# Substitutions in a nanobody against a Kribbella sigma-70 region 4 protein

The target was an RNA polymerase sigma-70 region 4 domain-containing protein from Kribbella, possibly represented here by just one domain.

Target sequence: MSYDRALVEHLLPTLWDPGAVYGVPVPTAPPADMPKGSTNKKEGNVLFAHLADIRAGWFETDLTDNERRALLLRFGLDWTESEIATNQGTSQSRISVRLYTGVGKIVAQLNGGEFVEDAA

Starting nanobody (VHH): QVQLVESGGGSAQPGGSLRLSCAVSGSILPIDIAGWFRQAPGKQRELVARIIAVSDRTNYADSVKGRFTISRDNGWNTVYLQSNSLKPEDSAVYYCNVKELDDGGLRILVYWGQGTQVTVSS

Computed backbone of the complex, before any changes:
């Protein structure tokens, strides 16, 4: 299963907020009344795999404390980068870098690879 | 231990109002975010409103925008949900939720109340 930054960013809130599952960029499954034809079953299985994977990635990725803290504030508490920067006595650009690096490390962990900085 | 106790639920007529309160006690850490969720029978629990302590920024579910207002007192001892223009589809158990960082800043502690019933007659 391949993960990109956008998917990881959508999955991270699910660690702390069960309602966030509906923001994940896979088709939202209909209610538990599943039609025959199995498309809802396949989409549901992918979603459950993603939820298990992001939980494993969160605990297994070797994040620095600053990266872990920034990710918690951004995705667990829904703070903006500016709010995080103010709280931690630093600049928004330093917070942006911590978030970018932290998400990138999780992406790499989930893909079974090493962290590689994106060209952006 | 942090305890959340909801109150202010009950019955209302369509177009009526209720003010829900969530009394927060036992917290020794700053509250970082508070919210209200609701769950109707046979449905999943859904976010209704959220307030972020660092800036008092609020978020609302589309279904309640313009009708519901989340607020708090200055000490974060009580979180409120003013629920106006109530509709039968607002009937649900409403739960208060609080999150705070632990003192190391590396874990989020999540607390839920036991809920208060809101019933809007059809």
């Amino acid at each position: 299963m391949s993960y990109d930054r956008a998917l990881v960013e959508h999955l991270l809130p699910t660690l702390w907020d069960p309602g966030a599952v509906y923001g994940v960029p896979v088709p939202t499954a209909p209610p538990a009344d599943m039609p025959k034809g199995s498309t809802n079953k396949k989409e549901g299985n992918v979603l459950f795999a993603h939820l298990a994977d992001i939980r494993a990635g969160w605990f297994e990725t070797d994040l620095t404390d600053n990266e872990r803290r920034a990710l918690l504030l951004r995705f667990g508490l829904d703070w903006t980068e500016s709010e995080i920067a103010t709280n931690q006595g630093t600049s928004q650009s330093r917070i942006s870098v911590r978030l970018y690096t932290g998400v990138g490390k999780i992406v790499a962990q989930l893909n079974g690879g090493e962290f590689v900085e994106d060209a952006a | 231990q942090v305890q959340l106790v909801e109150s202010g639920g009950g019955s209302a007529q369509p177009g009526g109002s209720l003010r829900l309160s969530c009394a927060v006690s036992g917290s020794i850490l700053p509250i970082d975010i508070a919210g209200w969720f609701r769950q109707a029978p046979g449905k999943q629990r859904e976010l209704v409103a959220r307030i972020i302590a660092v800036s008092d920024r609020t978020n609302y579910a589309d279904s309640v925008k313009g009708r519901f207002t989340i607020s708090r007192d200055n000490g974060w001892n009580t979180v409120y949900l003013q629920s106006n223009s109530l509709k039968p589809e607002d009937s649900a158990v409403y739960y208060c939720n609080v999150k705070e960082l632990d003192d190391g800043g590396l874990r989020i502690l999540v607390y839920w109340g036991q809920g208060t019933q809101v019933t809007v007659s059809s």

The site comprised helical target residues, including W16, D65, R68, R69, L72, L73, G76, L77 and E83, and loop residues such as D78 and W79. It thus offered a hydrophobic patch bordered by charges. Of the nanobody's binding loops, CDR1 began against target L77, CDR2 faced D78, W79 and E83, and CDR3 lay across the leucines toward R69.

All binding outcomes and structures described here were computed, not measured. Residues are numbered sequentially along each chain, without an antibody numbering scheme. Each variant was compared with its parent, the best design up to that point.

## Variant 1: R57→Y

Tyrosine replaced CDR2 residue R57, which had hydrogen-bonded to the backbone of target D78 and formed salt bridges with D78 and E83. The substitution was expected to hurt badly. The variant could not be placed reliably on the target. A neutral ring cannot form salt bridges, so losing the charge beside these acids was a plausible cause.

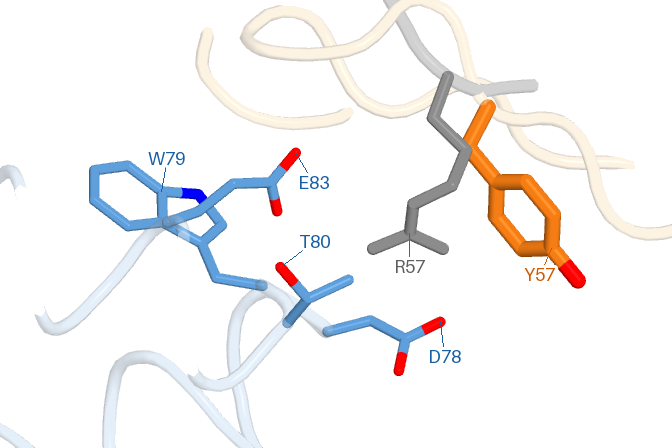
R57→Y near target D78, W79, T80 and E83, with the old side chain gray, the new one orange and target residues blue. Dashes in these pictures mark polar contacts in a single prediction; the text goes by what most predictions agree on, which may be fewer bonds.

## Variant 2: L106→I

In CDR3, L106 rested against target D65, R68 and R69 before becoming isoleucine. This was expected to hurt. I106 only grazed target L72, and other contacts disappeared: binder I52 lost its packing on D78, R57 its salt bridge to D78, and K99 its hydrogen bond to the W16 backbone. Isoleucine has leucine's volume but branches nearer the backbone, which suggested that shape mattered here.

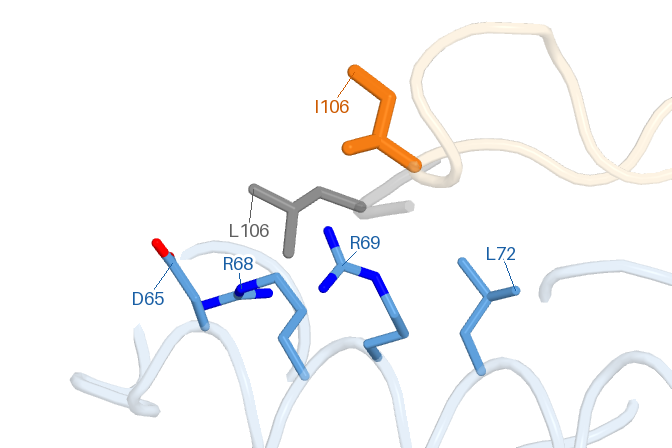
L106→I beside target D65, R68, R69 and L72.

## Variant 3: D56→E

Binder D56, a CDR2 residue with no consistent target contact, was lengthened to glutamate. The change was expected to help, and this variant became the parent. E56 made no consistent contact either, so the interface offered no explanation for the gain.

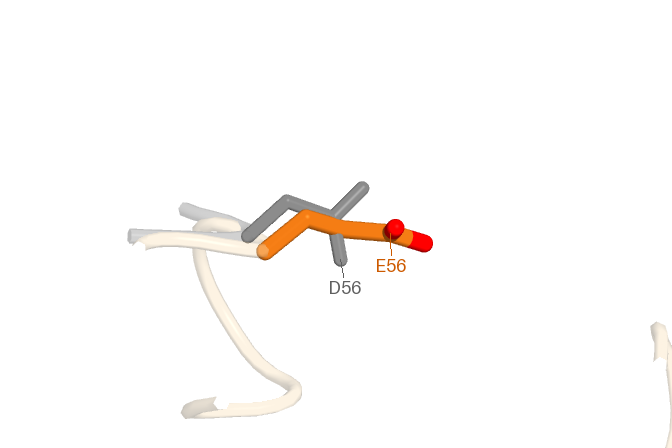
D56→E, with no target residue near enough to be drawn.

## Variant 4: I108→V

CDR3 residue I108, nestled among target W16, L72, G76 and L77, was shortened to valine. Removing that single carbon was expected to hurt severely, and no dependable binding arrangement emerged. Isoleucine probably fitted this hydrophobic surface closely enough that valine left a gap.

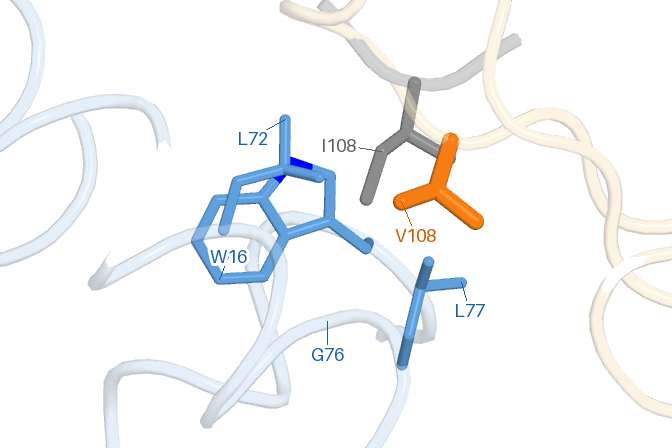
I108→V among target W16, L72, G76 and L77.

## Variant 5: R50→M and R107→V

Methionine replaced CDR2 residue R50, which in this parent lay against target D78 and formed a salt bridge with it. Valine replaced CDR3 residue R107, which only brushed target L72. Together they were expected to hurt greatly, and the nanobody's position became uncertain. The loss of R50's charge was a reasonable suspect, but neither substitution was tested alone.

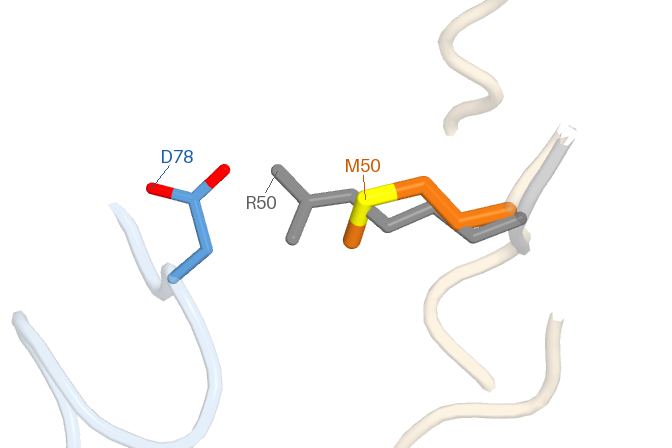
R50→M near target D78, with the variant laid onto the parent's pose.

## Variant 6: V54→K and R57→Y

Both substitutions fell in CDR2, where V54 touched target W79 and R57 held target D78 through a salt bridge and a hydrogen bond to its backbone. The pair was expected to hurt by a wide margin.

K54 lay against W79 and E83, while Y57 had no lasting target contact. In CDR3, the G105 backbone gained a hydrogen bond to target R69, but L106 lost its packing there. Since R57→Y had fared very poorly alone, it could have accounted for the result, leaving the lysine's effect unknown.

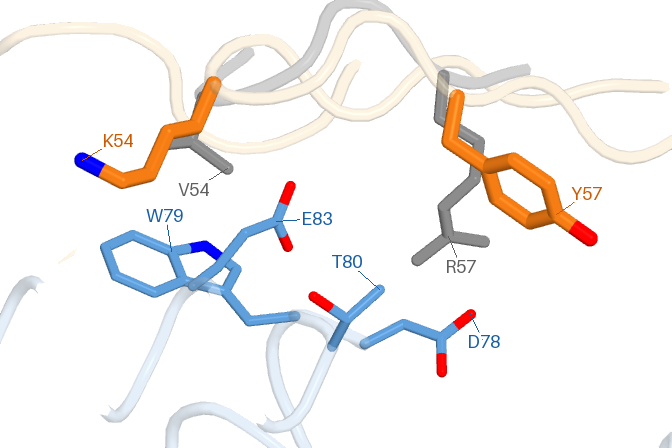
V54→K and R57→Y beside target D78, W79, T80 and E83.

## Variant 7: I33→M

CDR1 residue I33, which leaned on target L77, became methionine. This substitution was expected to help and was carried forward alongside E56. M33 still touched L77, and binder K99 gained packing against target W16. The flexible, unbranched side chain may have let the neighboring loops settle more comfortably.

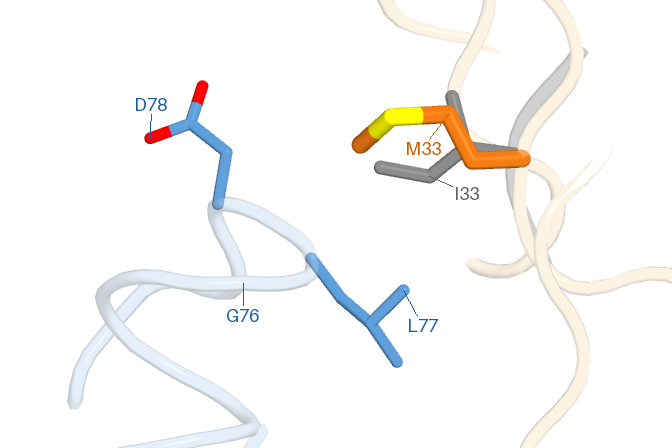
I33→M near target G76, L77 and D78.

## Variant 8: L106→A

Binder L106 was trimmed to alanine, removing most of the side chain that met target D65, R68 and R69. The truncation was expected to hurt considerably. A106 made only glancing contact with target L72. Binder S55 gained packing on E83, but K99 lost both its packing and its hydrogen bond with W16. Leucine's bulk probably helped to brace CDR3 against the target helix.

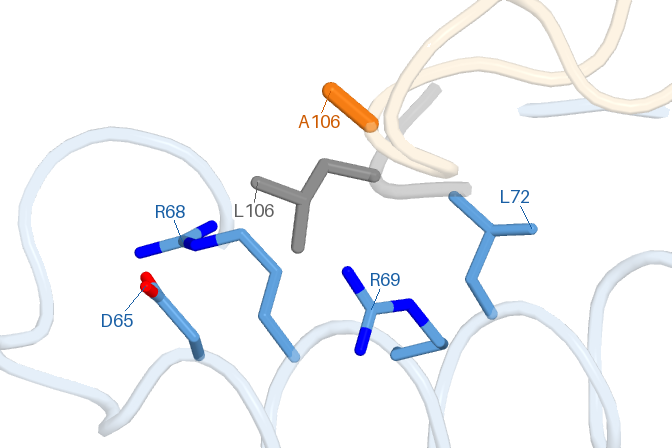
L106→A with target D65, R68, R69 and L72.

## Variant 9: R57→Y and L101→I

In this parent, binder R57 bonded to the target D78 backbone and paired with E83, while L101 in CDR3 covered target L73 and L77. Changing them to tyrosine and isoleucine was expected to hurt sharply. No trustworthy model of the complex resulted. The tyrosine was again a sufficient explanation, so little could be inferred about I101.

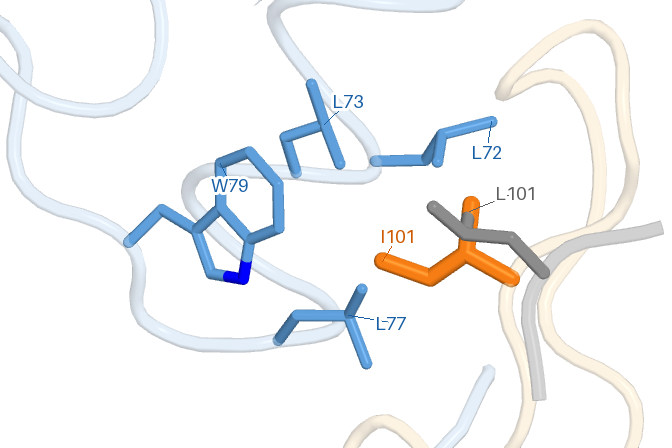
L101→I near target L72, L73, L77 and W79, with the variant superimposed on the parent's pose.

## Variant 10: I108→W

Tryptophan took the place of binder I108 against target W16, L72, G76 and L77. It was expected to hurt a great deal, and the variant found no convincing placement. The ring was probably too bulky. Taken with the valine result, this suggested that the position required a particular size and shape as well as hydrophobicity.

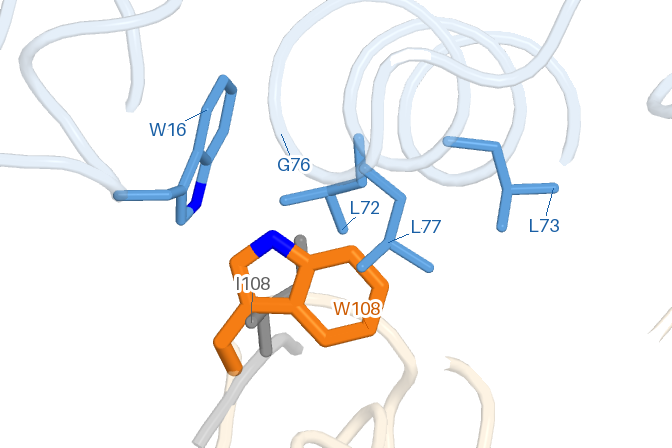
I108→W among target W16, L72, L73, G76 and L77.

## Variant 11: D32→W and V110→Y

Aromatic residues replaced D32 in CDR1, which touched target L77, and V110 in CDR3, which scarcely reached target W16. The combination was expected to hurt substantially.

W32 lay against target L73, W79 and N87, and Y110 hydrogen-bonded to the W16 backbone, but the nanobody shifted. Binder I52 moved from D78 to W79, V54 and S55 gained contacts with T86 and E83 respectively, and K99 lost its hold on W16. The new contacts apparently did not make up for the disturbed arrangement, though neither substitution could be blamed individually.

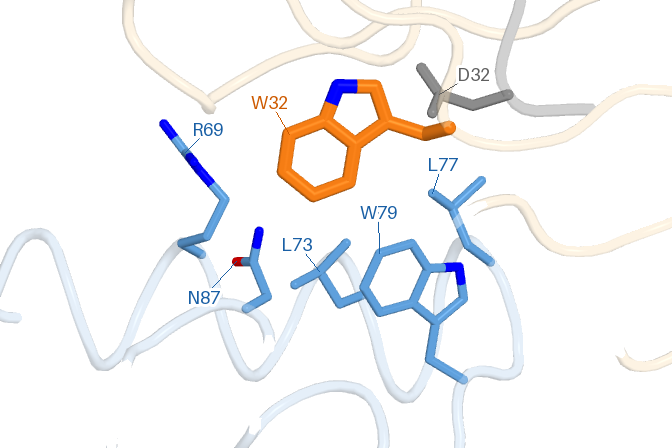
D32→W with target R69, L73, L77, W79 and N87.

## Variant 12: R57→L

Leucine was tried in place of binder R57, the partner of target E83 and the D78 backbone. This was expected to hurt. L57 kept no steady contact, and binder I52 no longer rested on D78. Like tyrosine, leucine lacks arginine's charged tip, strengthening the inference that this acidic edge favored a long, positive hydrogen-bond donor.

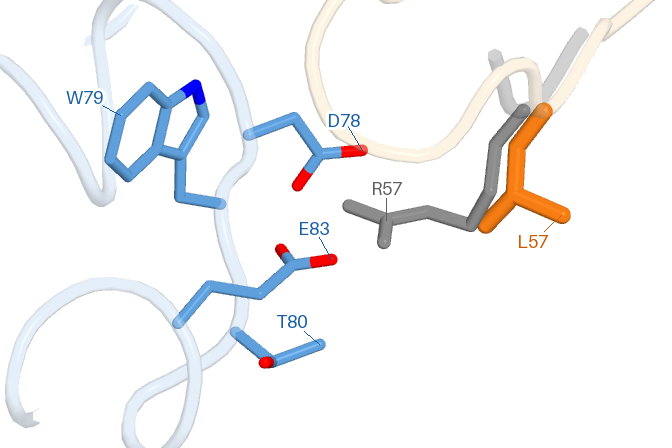
R57→L beside target D78, W79, T80 and E83.

## Variant 13: S55→D and L101→F

CDR2 residue S55, which just skimmed target E83, became aspartate, and CDR3 residue L101, on target L73 and L77, became phenylalanine. The two together were expected to help, and both passed into the parent.

F101 retained L73 and L77 and also reached target R69 and L72. D55 sat against E83 despite their like charges. Binder framework residue Q44 gained a hydrogen bond to target Y22, R57 regained its salt bridge with D78, and D103 settled against R69, while the G104 backbone lost its bond to R69. Broader coverage by the ring was a plausible source of the gain, but the substitutions' contributions were not separated.

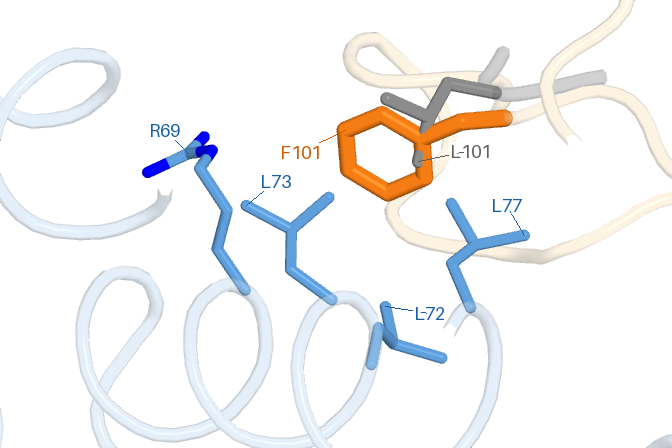
L101→F against target R69, L72, L73 and L77.

## Variant 14: F101→D

Aspartate replaced binder F101, whose ring spanned target R69, L72, L73 and L77. The exchange was expected to hurt heavily, and the complex could no longer be modelled with confidence. Even with R69 nearby, a short, charged side chain was probably a poor match for the leucines, where it would have to shed water and offer little packing in return.

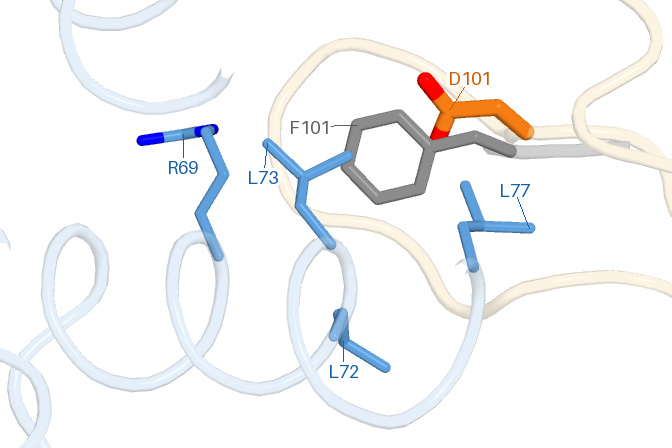
F101→D near target R69, L72, L73 and L77, with the variant overlaid on the parent's pose.

## Variant 15: L106→N

Binder L106, still against target D65, R68 and R69, became the similarly shaped but polar asparagine. This change was expected to hurt. N106 hydrogen-bonded to the D65 backbone and touched R69, but binder Q44 lost its bond to Y22 and D103 its packing on R69. The new hydrogen bond seemingly could not replace leucine's contact with the nonpolar portions of those charged residues.

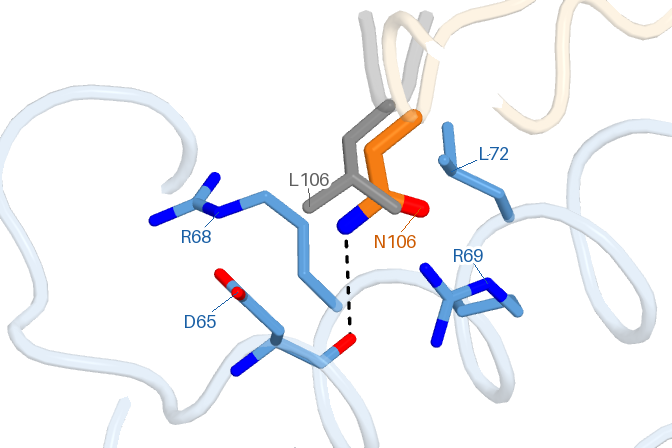
L106→N beside target D65, R68, R69 and L72.

## The final design

The best design came from variant 13 and carried I33→M, S55→D, D56→E and L101→F. Its interface was modelled with confidence, and it was predicted to be a far better binder than the starting nanobody.

Final sequence: QVQLVESGGGSAQPGGSLRLSCAVSGSILPIDMAGWFRQAPGKQRELVARIIAVDERTNYADSVKGRFTISRDNGWNTVYLQSNSLKPEDSAVYYCNVKEFDDGGLRILVYWGQGTQVTVSS

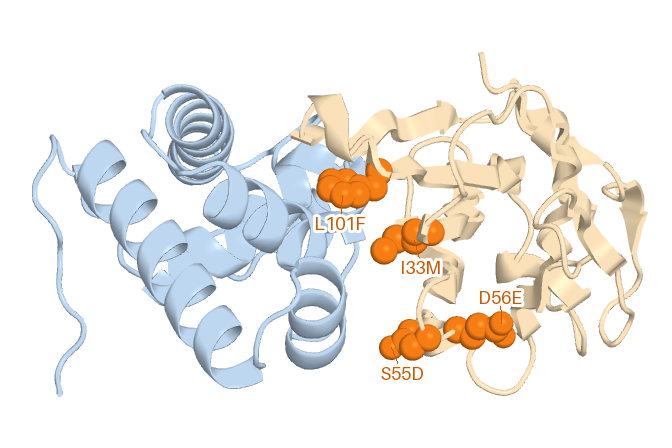
The final complex, with the target pale blue, the binder pale orange and side chains that differ from the start as orange spheres.

## What this target wants from a binder

The predictions favored well-fitted hydrophobic side chains in CDR3: isoleucine at 108 against target W16, L72 and L77, leucine at 106 along D65, R68 and R69, and a large nonpolar residue at 101 over the leucine patch. Phenylalanine served there in the best design, although it arrived together with D55. Methionine was preferred to isoleucine at binder position 33, and glutamate to aspartate at 56, the latter for no evident reason.

At the acidic edge formed by target D78 and E83, the predictions favored arginine at binder position 57. Binder R50 also paired with D78, and K99 bonded to the backbones of W16 and G76, though neither was tested alone.

The predictions argued against neutral replacements for R57, a smaller or much larger residue at 108, a shortened, differently branched or polar residue at 106, and an acid at 101. They also disfavored adding aromatics at 32 and 110 together, which made new contacts but shifted the nanobody on its site.